# Editing a nanobody against an Armatimonadota HPt domain protein

The site on this HPt domain-containing protein from an Armatimonadota bacterium poses a problem of mixed chemistry. Its largely helical surface sets leucines and aromatic rings among acidic and basic side chains, so a binder has to cover nonpolar patches while accommodating the charges beside them.

Target sequence: MTEQINRDQNWLNEARSRYIESGSKKISDLEQAIEEVKSDPENKNQKRRLGRLLHNLIGSGASYGFPEISEIARYMAECIKSKSKNEPRLDEETIKNLQRSLNRLRDLFKKLQAQ

Starting nanobody (VHH): QVQLQESGGGLVQAGGSLRLSCAASGNTDSINTMGWYRQAPGKERELVASITFVGRTYYADSVKGRFTISRDNAKNTVYLQMNSLKPEDTAVYYCAADDNLFGSGGRLRRENVGYWGQGTQVTVSS

All structures and outcomes here are computed predictions, with no affinity measurements behind them. Numbering runs sequentially along each chain and follows no antibody scheme. Edits always refer to the binder, and each trial modifies the incumbent, the best design so far.

## Trial 1: Y58N

Y58N ranks better than the starting design and is carried forward. Neither side chain at this CDR2 position keeps in contact with the target. Elsewhere, binder framework residue A74 shifts its packing from target K96 to E93, which does not clearly explain the gain.

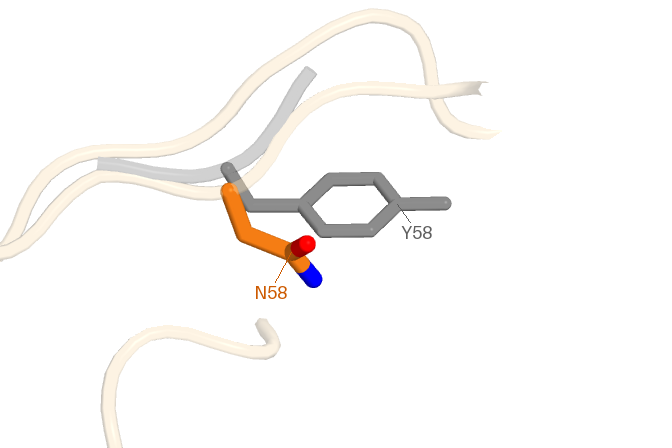
Y58N, with the old side chain gray and the new one orange; target residues, blue in other close-ups, are too distant to appear. Each close-up shows one of several predicted models, with close polar atoms joined by dashes; the discussion ignores those that don't recur across predictions.

## Trial 2: D29S+F53Y

The predicted effect of D29S+F53Y is negative, and the incumbent stays. In CDR1, S29 hydrogen-bonds to target D107 but gives up aspartate's salt bridge with R104 and contacts with N103. In CDR2, Y53 adds hydrogen bonds to target S101 but stops packing against R100, which also loses its bond to binder N73. The losses may outweigh the new bonds, though neither edit is isolated.

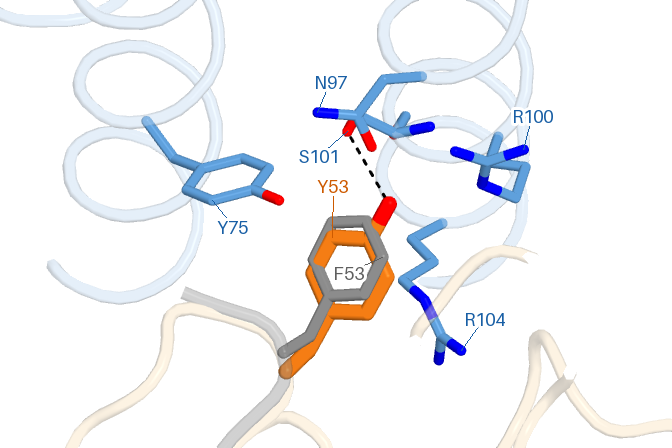
F53Y among target Y75, N97, R100, S101 and R104.

## Trial 3: F102V

With F102V, predicted affinity decreases, so the edit is dropped. The CDR3 phenylalanine spans target E68, L108, K111 and L112, whereas valine reaches only L108. The smaller side chain probably buries less nonpolar surface in this setting.

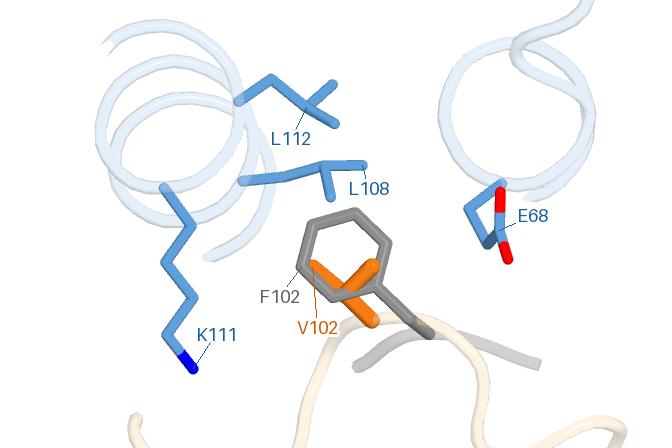
F102V beside target E68, L108, K111 and L112.

## Trial 4: D29N+G103Y

D29N+G103Y ranks far worse and is discarded. The variant has no reliably modelled pose, so only the old contacts offer clues. Asparagine removes the charge that pairs with target R104, while tyrosine may crowd the spot where the CDR3 glycine's backbone bonds to target E68.

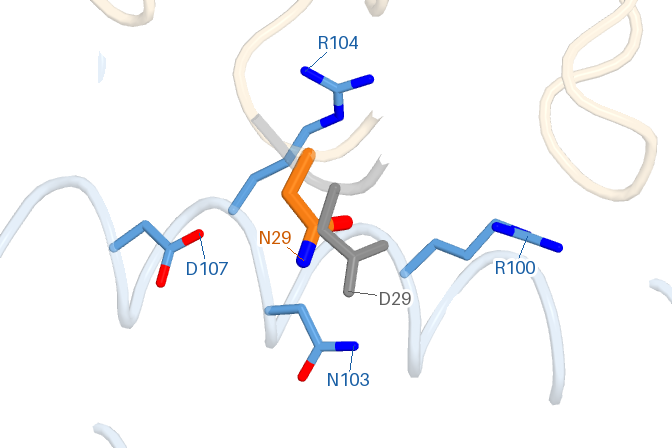
D29N with target R100, N103, R104 and D107.

## Trial 5: F53Y+D99Q+F102V

F53Y+D99Q+F102V is predicted to stabilize the complex, and all three edits join Y58N in the incumbent. Y53 keeps the ring's packing against target Y75, S101 and R104, loses R100, and adds hydrogen bonds to N97 and S101. In CDR3, Q99 only grazes target K111, as aspartate does, and V102 rests against target L112. The backbone of binder S30 gains a bond to K111.

F53Y and F102V each appear in an earlier losing trial, so D99Q or the combination may let the loops settle differently. No single edit can take the credit.

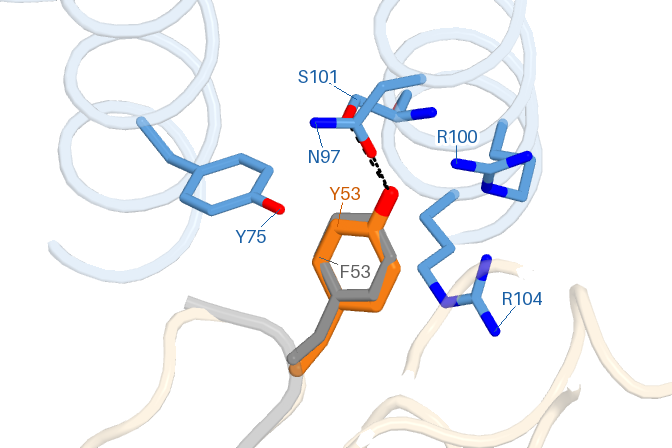
F53Y surrounded by target Y75, N97, R100, S101 and R104.

## Trial 6: V54L+R56V+S104H

Predicted affinity decreases sharply with V54L+R56V+S104H, and the incumbent stands. Before editing, CDR2's V54 packs against target E71 and Y75, binder R56 forms a salt bridge with E71, and CDR3's S104 brushes target E68. Losing the salt bridge is a plausible cost, but the variant cannot be placed with confidence.

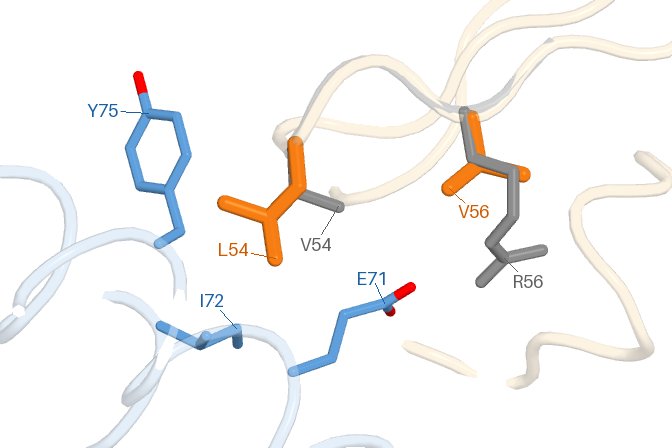
V54L+R56V laid onto the earlier design's pose, near target E71, I72 and Y75.

## Trial 7: D29S+G114D

D29S+G114D has a strongly negative predicted effect and is not kept. Serine gives up the salt bridge to target R104 and scarcely reaches N103. CDR3 position 114 makes no lasting target contact in either form. Replacing its glycine might strain the loop, although the contacts cannot show this.

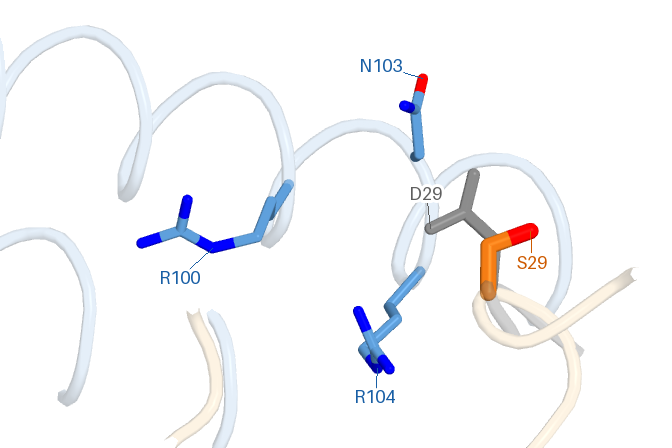
D29S near target R100, N103 and R104.

## Trial 8: L101N+V102E

L101N+V102E is predicted to destabilize the complex greatly, leaving the incumbent in place. CDR3 position 101 loses its faint contact with target E68. Binder E102 leaves target L112 and lies against E68, where the two negative charges probably repel. The backbone bonds from binder S30 and G103 to target K111 and E68 also disappear.

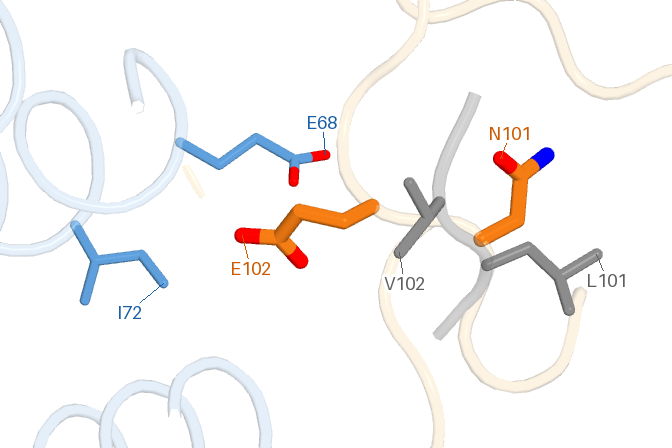
L101N+V102E near target E68 and I72, with the old binder laid onto the new pose.

## Trial 9: N100H+V102L

N100H+V102L ranks about level with the incumbent and is not adopted. In CDR3, histidine loses asparagine's bond to the target R104 backbone and its packing against L108. Leucine, like valine, contacts target L112. Either the lost contacts matter little or the larger leucine compensates.

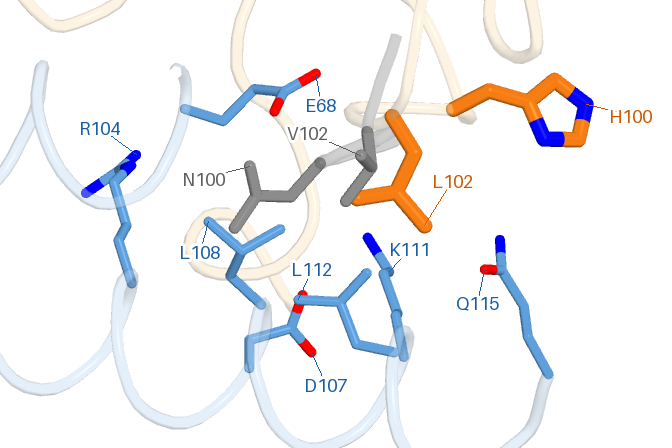
N100H+V102L with target residues including R104, L108 and L112.

## Trial 10: S30K+V54F

S30K+V54F leaves predicted affinity essentially unchanged, so the incumbent remains. In CDR1, K30 trades the backbone bond to target K111 for a salt bridge with D107. F54 extends its packing to target I72, S101 and R104. Meanwhile, binder D29 loses its salt bridge and Y53 its bonds to target S101, so gains and losses may cancel.

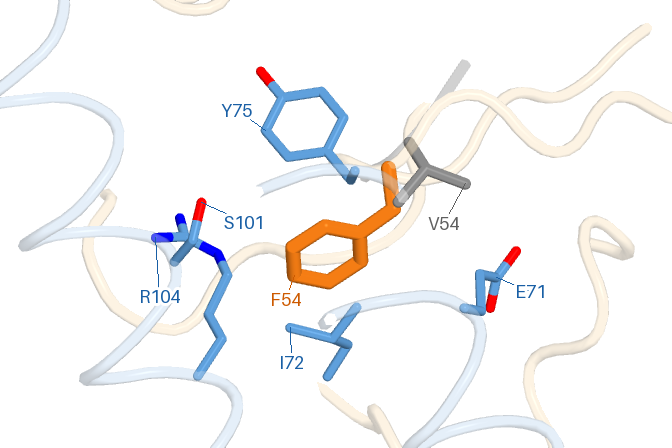
V54F among target E71, I72, Y75, S101 and R104.

## Trial 11: S30H+Q99D+G105H

S30H+Q99D+G105H ranks far worse and is set aside. H30 loses the backbone bond to target K111, and CDR3 position 105 loses a marginal contact with target E68. Binder D99 gains its own backbone bond to K111, and binder L101 packs against target L108, but these apparently fail to compensate.

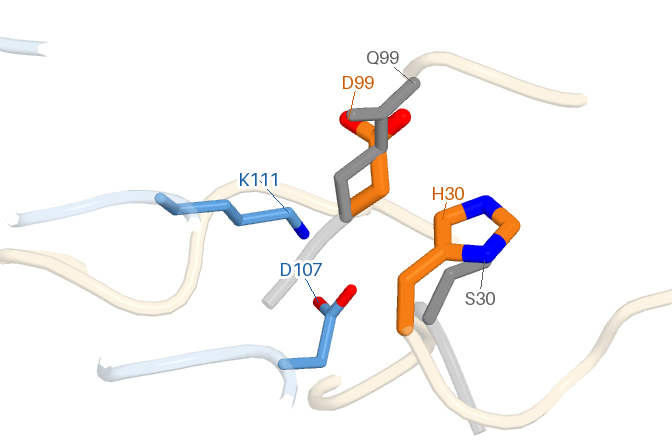
S30H+Q99D beside target D107 and K111.

## Trial 12: Y53D+V54R

For Y53D+V54R, the predicted effect is strongly negative, and the incumbent holds. No dependable pose emerges. Both original residues pack against target Y75, so replacing them with charged groups probably sacrifices nonpolar contact and adds a cost for shedding water.

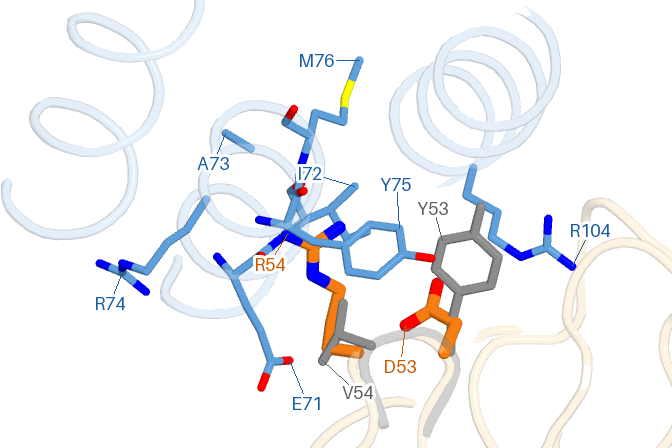
Y53D+V54R laid onto the earlier design's pose, with target residues including E71, Y75 and R104.

## Trial 13: N100G+V102F

The predicted effect of N100G+V102F is roughly neutral, and neither edit is retained. Glycine gives up asparagine's contacts with target R104 and L108. The restored phenylalanine merely skims target Q115 instead of regaining its original packing. Binder L101 now lies against target K111 and L112, possibly filling in for its neighbours.

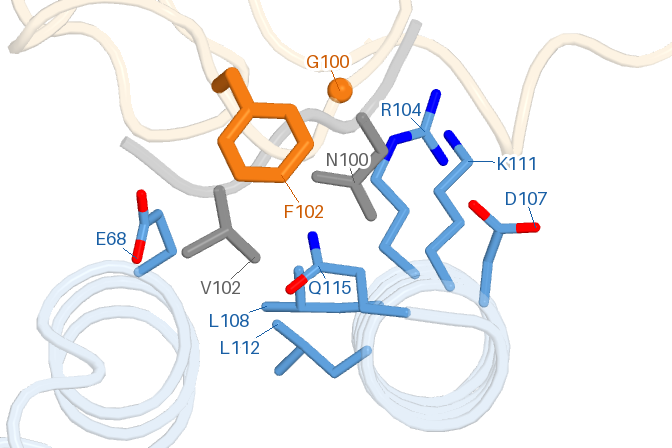
N100G+V102F with target residues including L108, K111, L112 and Q115.

## Trial 14: T28V+D29S

With T28V+D29S, predicted affinity increases, and both CDR1 edits enter the incumbent. Valine replaces threonine's hydroxyl with a methyl group and keeps the backbone bond to target R104. S29 still packs against target N103 but lacks the salt bridge to R104. These contacts do not explain the gain, but they suggest that the salt bridge is dispensable and that the effect of D29S depends on its companions.

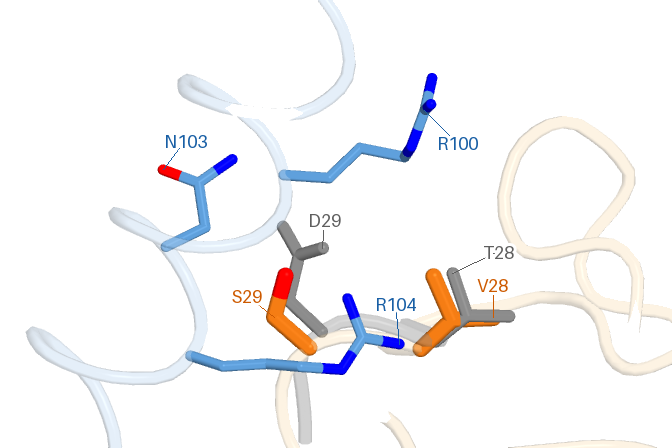
T28V+D29S beside target R100, N103 and R104.

## Trial 15: S30F

S30F is predicted to destabilize the complex substantially and is rejected. The ring packs against target D107, and binder S29 gains a hydrogen bond to that residue, but position 30 loses its backbone bond to target K111. A nonpolar ring beside a carboxylate is probably a poor exchange for that bond.

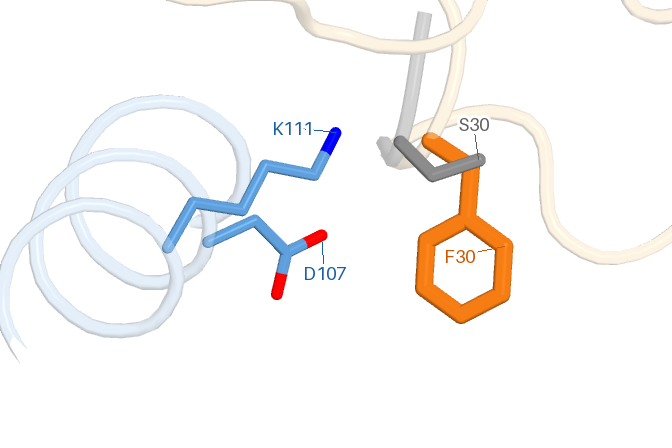
S30F next to target D107 and K111.

## Trial 16: S30N+G103S

S30N+G103S ranks far worse, so the incumbent is unchanged. The edited positions lose their backbone bonds to target K111 and E68, respectively, and binder V102 comes away from target L112. Binder S29 again bonds to target D107. Even modest added bulk may disturb the loops here, though the two edits cannot be separated.

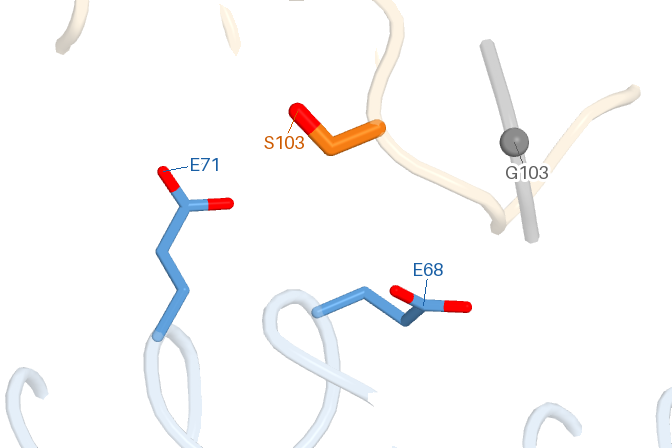
G103S near target E68 and E71, with the old binder laid onto the new pose.

## T28V+D29S+F53Y+Y58N+D99Q+F102V

The best design overall comes from trial 14. It ranks far better than the start and has a confidently predicted interface.

Final sequence: QVQLQESGGGLVQAGGSLRLSCAASGNVSSINTMGWYRQAPGKERELVASITYVGRTNYADSVKGRFTISRDNAKNTVYLQMNSLKPEDTAVYYCAADQNLVGSGGRLRRENVGYWGQGTQVTVSS

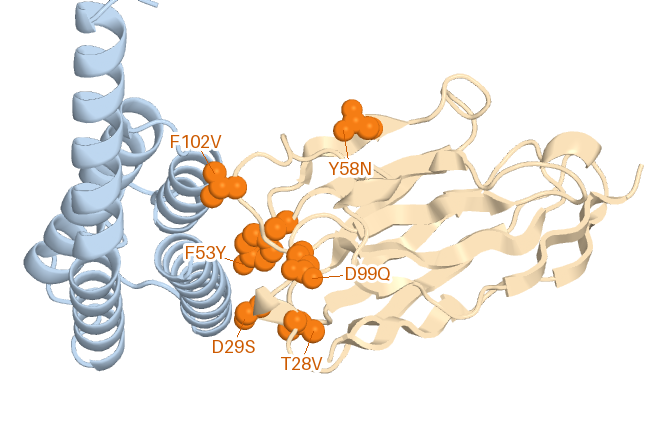
The final complex, with the target pale blue, the binder pale orange and side chains that differ from the start as orange spheres.

## What this target wants from a binder

In CDR2, the predictions favor an aromatic residue at 53 against target Y75, S101 and R104, with tyrosine also able to hydrogen-bond to S101. They favor a nonpolar side chain at binder 54 and keeping R56 opposite target E71, although these positions change only in combined edits.

CDR1 appears to work largely through its backbone, with binder 28 and 31 bonding to target R104 and binder 30 to target K111. V28 and S29 are favored as a pair, and serine is the safest choice at 30. Every replacement there loses the K111 bond, and only lysine, which pairs with target D107 and comes with V54F, holds level.

In CDR3, the predictions favor a nonpolar residue at 102 near target L112, its best size depending on context, and glycine at 103 with its backbone bonded to target E68. Binder N100 contacts target R104, D107, L108 and K111 in the final model, yet seems replaceable alongside edits at 102. Binder N58 and Q99 belong to the favored design without a clear explanation from contacts.

The predictions argue against charging binder 53 and 54 together, placing an acid beside target E68, and giving up the backbone bonds at binder 30 and 103.